The target is a heme NO-binding domain-containing protein from Acidiphilium, possibly represented here by a single domain. The site is a surface of β-strands and adjoining loops, and the binder is a nanobody, numbered sequentially rather than by an antibody scheme. All structures and binding effects are computational predictions, with no experimental measurement behind them.

Target sequence: MIGLIPFLVDRFTTSHCGGDARQTILTACGQPPDFEFNIAQTYDDDLCRTVITAMAARTGLTVPDLYDRLGVFFLDWLAENLGSLFVGAEDTASFLMRLPIVYNSFAGTARGSGLQGAFEVVSVRPNGDHLRVTYQSQARFAGFYASFMRAVAAHFKQPIAINILAGDLDSPFCVFDVAALPVHPTPPSARQIYARDQPEVILCHGD

Starting nanobody: QVQLQESGGGLVQAGGSLRLSCAASGNLSKHLVMGWYRQAPGKEREFVAAINLQEDTDYADSVKGRFTISRDNAKNTVYLQMNSLKPEDTAVYYCASINTDYWGQGTQVTVSS

Predicted starting complex, target first:
Amino acid sequence: MIGLIPFLVDRFTTSHCGGDARQTILTACGQPPDFEFNIAQTYDDDLCRTVITAMAARTGLTVPDLYDRLGVFFLDWLAENLGSLFVGAEDTASFLMRLPIVYNSFAGTARGSGLQGAFEVVSVRPNGDHLRVTYQSQARFAGFYASFMRAVAAHFKQPIAINILAGDLDSPFCVFDVAALPVHPTPPSARQIYARDQPEVILCHGD
Amino acid sequence: QVQLQESGGGLVQAGGSLRLSCAASGNLSKHLVMGWYRQAPGKEREFVAAINLQEDTDYADSVKGRFTISRDNAKNTVYLQMNSLKPEDTAVYYCASINTDYWGQGTQVTVSS
């Protein structure tokens, strides 16, 4: 797994659960208490899944609910640290078309040269008025990517439908069909308001 | 241009077996996920099985344990081994490049009682 993903999971844990909860989670995953994810490194897929599972258990959140919160956190981090990614992206589809370059730059180049460069962890293609989005990794992180696509849609205020054509959210691959929904004047959902506005929530302090 | 050509369909008795093949042509580096769908008369097309480049698989619940999808990347071919066939499996079977939305013309499978 590219170091960007576990780096952001660790920052989210620290920000929303505090340092004591972070140390408890890392210790439960067999890591030293001063362990830090480096964004420029790669990590075992099992470690990242173990950290996410431990965080879900500690917070009492389901893994899908945790992914929804991580999706918004990641989008905000990209806006602050990779603001160029947003330049000229005026809608959900335009933004989603840019993401494979970021992901595959971290993952694809780490695999070496030649035919391995044709392997993509994330692929986004136009398909008529829809997008065809493909996730492939033994990390089984497709659920996070589905949540992230919803966070992008909320940011642009452009509702989308996401359908799974093959695989599932916990499988090594998942093929999504992504379509814009008709614009309907409705208030944002409470989850979208809280996730995008990032109200301070102390998840690991309970309560 | 990508072309997908199915073969191996036919008439078989219940409890029998068939092996479907799908030969793909053109630039195949973009066909990350290949699979099979089926359509019975008067019904919508439904998912059957999928396989990625790493040979990870996904199956519809109705075919798990009876059908096996495989691929030969050197021959650019995807296979569906169908065992313990039931009359409910009667359909036109379509090969697809699921991530690129390319489809074959279909091959008929008929399972008699």

In the starting model, the nanobody's V33 and CDR2 gather around target F173, while I98 in CDR3 lies against target L165, A166 and V175. Below, mutated positions belong to the nanobody and their contact partners to the target. Each mutant is built on the working design, the best so far.

The first mutant is V33I/N99T. V33 rests on F173 and V175, while N99 grazes R125, R132, T134 and V175. Versus the starting design, this variant is predicted to be a much weaker binder. No reliable pose emerges. Isoleucine may crowd a snug hydrophobic contact, but the branched threonine could equally be responsible.

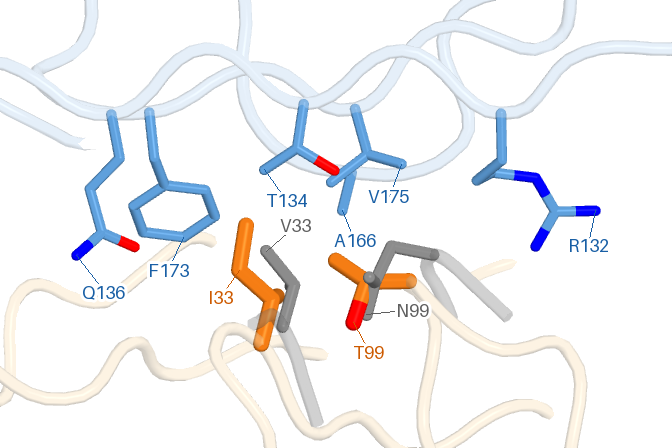
V33I/N99T near target F173, V175 and T134, with old side chains gray, new ones orange and target residues blue. In every panel, a dashed line is a polar contact in that particular model; the text follows the consensus of the predictions, so the two can differ.

N52F/D101E alters an asparagine lying against F173 and an aspartate that hydrogen-bonds to N127 and forms a salt bridge with R132. Introducing the pair is expected to lower binding sharply. The complex cannot be modelled with confidence. Both replacements are larger, so the ring may not fit, or the longer acid may misplace its charge.

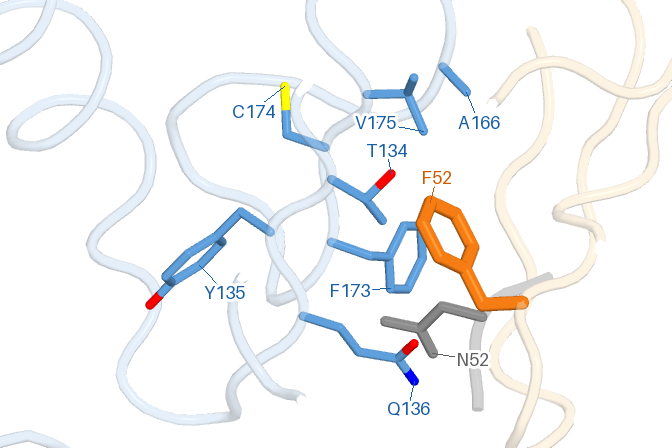
N52F near target Q136 and F173.

In D56H/T57I, the original aspartate hydrogen-bonds to Q138 and contacts P172 and F173, while the threonine only brushes F173. Predicted binding holds about steady, and the starting design is retained. H56 preserves the hydrogen bond and the packing, and I57 remains peripheral, although nanobody L32 leaves T134. A negative charge at position 56 therefore seems dispensable.

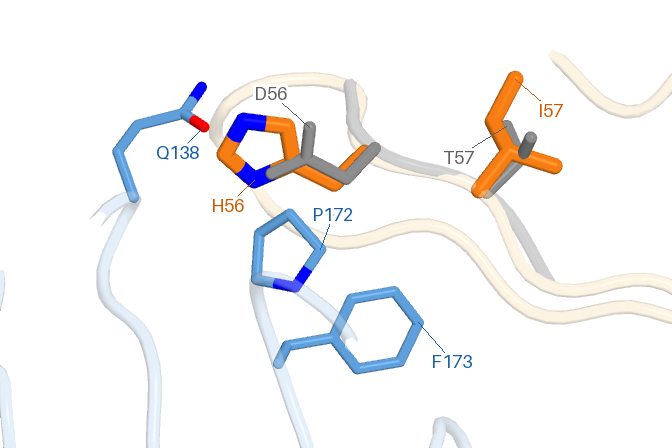
D56H/T57I beside target Q138, P172 and F173.

N99D/T100R changes the lightly engaged N99 and a threonine resting on R125. This variant is probably the stronger binder, and it becomes the working design. D99 makes the same glancing contacts, and R100 lies against R125 despite their like charges. An acid near R125 and R132 may be favorable, but the contacts do not clearly explain the gain.

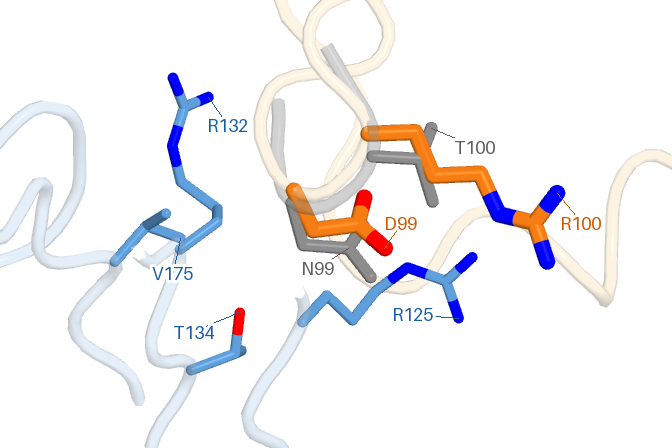
N99D/T100R with target R125, R132, T134 and V175.

Q54Y/D58N replaces a glutamine that initially touches F119 and an aspartate that hydrogen-bonds to the G167 backbone and contacts F173. The model indicates that the pair will raise binding, and both mutations are carried forward. Y54 settles on Q136, while N58 keeps the aspartate's contacts. The ring may supply useful packing surface, and the amide may hold the backbone bond at a lower cost of shedding water.

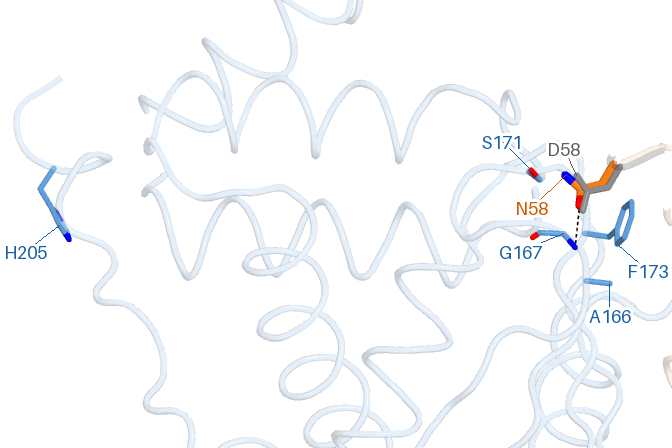
D58N near target G167 and F173.

Y54S/D56N exchanges that tyrosine on Q136 and the aspartate bonded to Q138. Computed binding deteriorates, so the working design stands. N56 reproduces the aspartate's contacts, whereas S54 finds no lasting partner. Loss of the ring's packing is the likelier cause, though the two mutations are not separated.

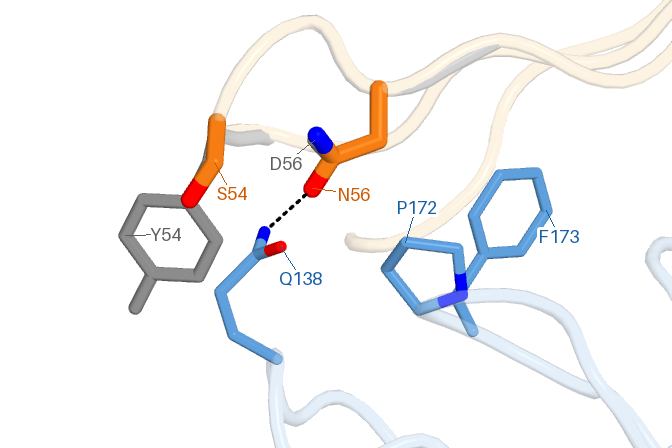
Y54S/D56N with target Q138, P172 and F173.

L53F/N58D changes a leucine that skims Q136 and returns the residue bonded to G167 to aspartate. Against the working design, this variant is probably the weaker binder, and it is set aside. F53 reaches A118 and D58 keeps the backbone bond, but nanobody I98 loses L165. The bulky ring may shift the binder, or the restored charge may be unfavorable.

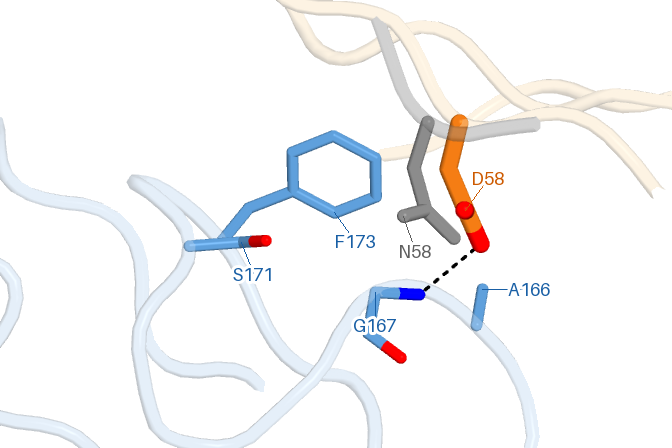
N58D beside target G167 and F173.

T57V/D99K involves two marginal contacts, T57 with F173 and D99 with R132, T134 and V175. Introducing it is predicted to lower binding greatly, and no dependable pose is found. Since the similar isoleucine appears tolerated at 57, suspicion falls on the lysine, which brings a long, positive side chain toward R132.

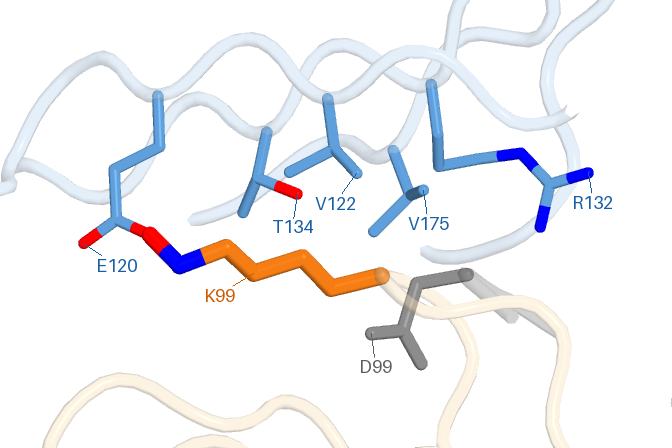
D99K among target E120, R132, T134 and V175.

N52S/L53T alters N52, which now hydrogen-bonds to Q136 as well as touching F173, and the barely engaged L53. Predicted binding improves greatly, and this becomes the working design. S52 stays on F173, while T53 packs against Q136 and hydrogen-bonds to it through both backbone and side chain. Elsewhere, nanobody R100 gains V122 and L32 leaves T134. The smaller serine plausibly makes room for threonine to engage the glutamine's amide.

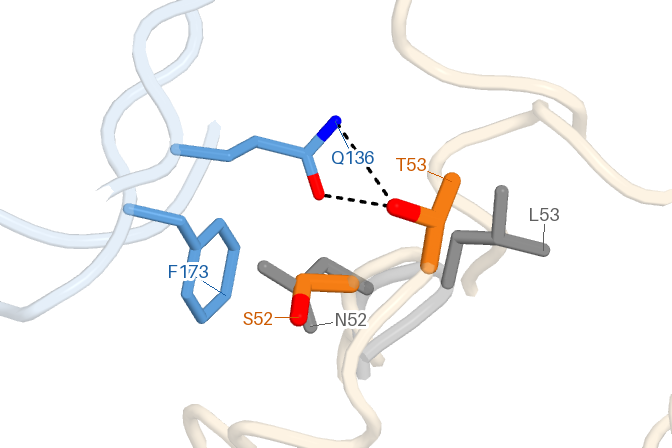
N52S/L53T with target Q136 and F173.

V33N/D56E replaces the valine on F173 and V175 and the aspartate on Q138, P172 and F173. This variant is probably a far weaker binder, and its placement on the target is uncertain. Asparagine would put a polar group against a hydrophobic patch, while glutamate may overreach Q138. Either could account for the loss.

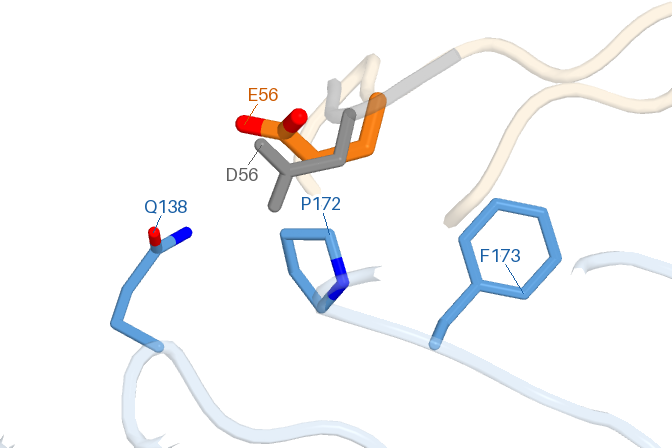
D56E near target Q138, P172 and F173.

D56T/D99Y changes the same Q138 partner along with D99, which now rests on T134. The pair is expected to reduce binding severely, and it yields no trustworthy complex. Threonine may be too short to reach Q138, and tyrosine may be too bulky for the space beside T134.

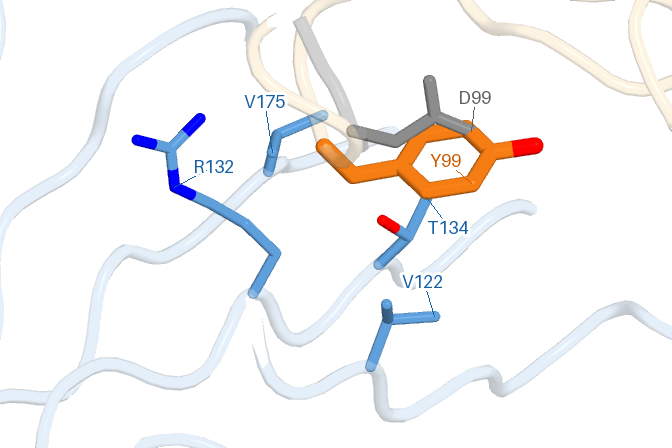
D99Y near target V122, R132, T134 and V175.

T53L/D99Q replaces the threonine bonded to Q136 and the aspartate on T134. Modelled binding deteriorates, and neither mutation is kept. L53 has no persistent contact. Q99 hydrogen-bonds to E120 and touches V122 and T134, and nanobody L32 gains A118, E120 and T134, while R100 loses V122. These additions apparently fail to make up for the lost bonds to Q136.

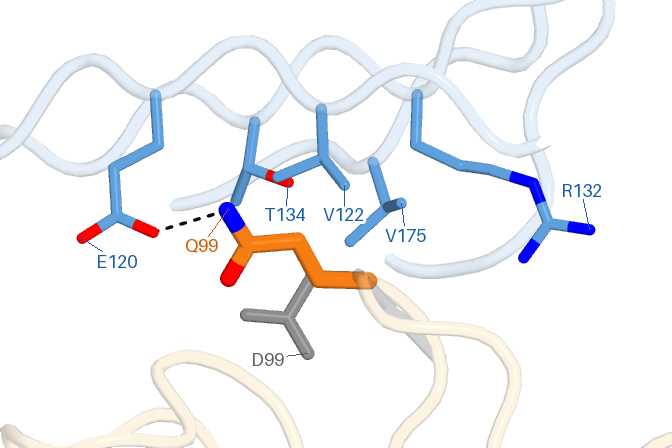
D99Q among target E120, V122 and T134.

S52V/D101G alters the serine against F173 and the aspartate that contacts V124 and pairs with R132. Versus the working design, the variant is predicted to bind far more weakly. Its pose is unresolved. Glycine cannot form the salt bridge and may loosen CDR3, while valine adds branched, nonpolar bulk where only small polar residues have fared well.

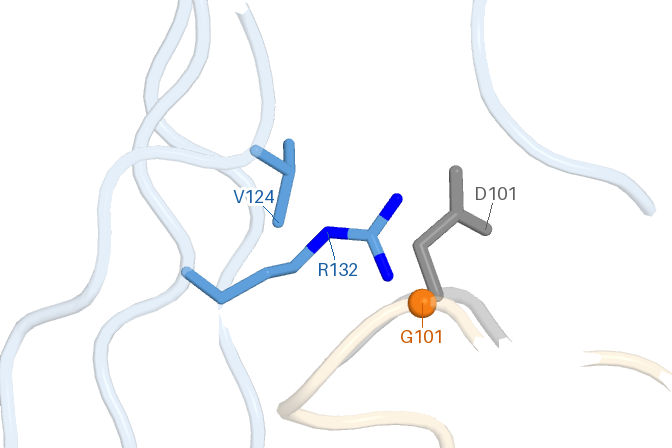
D101G beside target V124 and R132.

D56S/T57I again changes the aspartate bonded to Q138 and the threonine at the edge of F173. Introducing it is expected to lower binding markedly. S56 retains F173 but loses Q138 and P172, I57 stays peripheral, and nanobody T53 no longer packs on Q136. Because T57I also appears in the earlier neutral mutant, the short serine is the likelier cause, although the background differs.

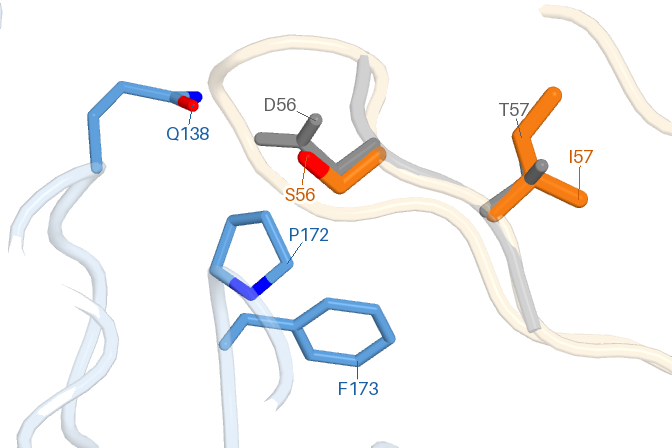
D56S/T57I with target Q138, P172 and F173.

D56Q/D99L replaces the aspartates facing Q138 and T134. Computed binding deteriorates steeply, with no convincing docked arrangement. Glutamine can form hydrogen bonds but may place its amide too far out, and leucine puts a nonpolar group near the charged R132. Their effects cannot be separated.

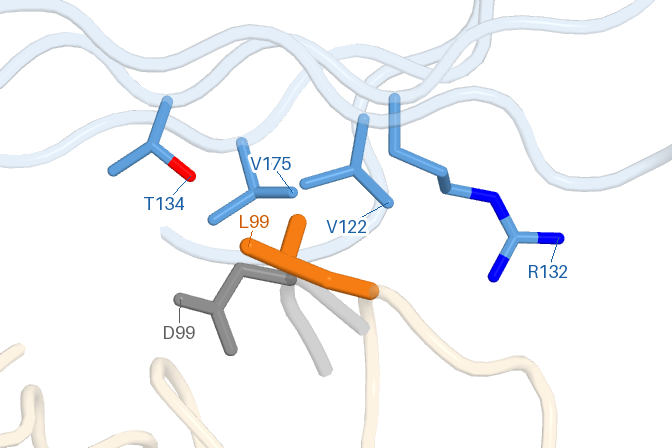
D99L near target R132, T134 and V175.

D56Y/R100Y changes D56, on Q138, P172 and F173, and R100, on V122. This variant is probably a much weaker binder than the working design. Y56 spreads across Q136, S137, Q138, P172 and F173 and bonds to the Q138 backbone, while Y100 bonds to R125. Nanobody Y37, R45 and S52 also gain hydrogen bonds, but T53 loses its packing on Q136, and D101 its packing on V124 and R132. The rings may disturb contacts that matter more than those they create.

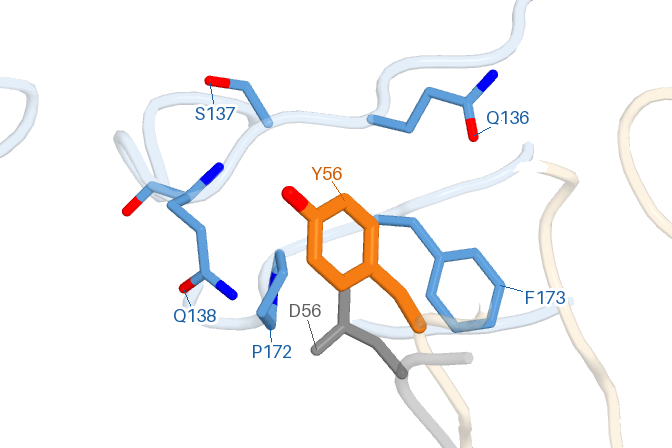
D56Y among target Q136, S137, Q138, P172 and F173.

The best design overall is therefore N52S/L53T/Q54Y/D58N/N99D/T100R. It is predicted to bind far better than the starting nanobody, and its interface is modelled with confidence.

Final nanobody: QVQLQESGGGLVQAGGSLRLSCAASGNLSKHLVMGWYRQAPGKEREFVAAISTYEDTNYADSVKGRFTISRDNAKNTVYLQMNSLKPEDTAVYYCASIDRDYWGQGTQVTVSS

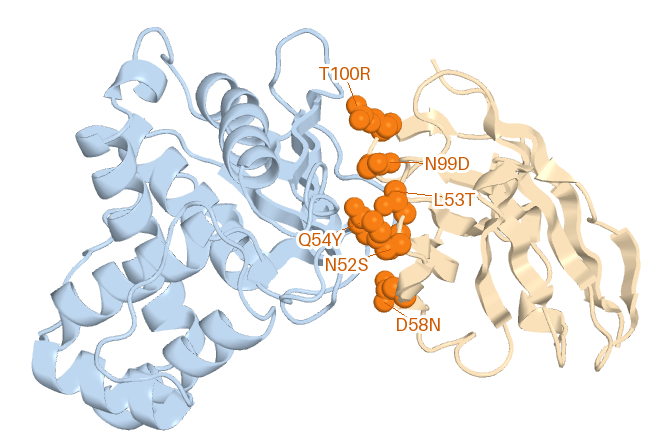
The final complex, with the target pale blue, the nanobody pale orange and the mutated side chains as orange spheres.

The predictions favor compact side chains around the target's F173 and V175, with polar partners around them. Nanobody V33, A50, S52 and I98 cover this hydrophobic center. Target Q136 is best served by a small hydrogen-bonding residue at 53, as in T53, with the Y54 ring alongside. Position 56 appears to need a side chain that bonds to Q138 while resting on P172 and F173, which aspartate and histidine both manage, and N58 suits the G167 backbone. In CDR3, the models favor a short polar residue at 99, as in D99 on T134, and retention of the D101 salt bridge to R132, with R100 lying on V122.

The changes to avoid, bearing in mind that all were made in pairs, are larger or polar replacements for V33, hydrophobic residues at 52 and 53, and long or hydrophobic residues at 99. At 56, serine and threonine seem too short, and glutamate, glutamine and tyrosine too long. Additional contacts are not expected to help when they come at the expense of those with Q136 and R132.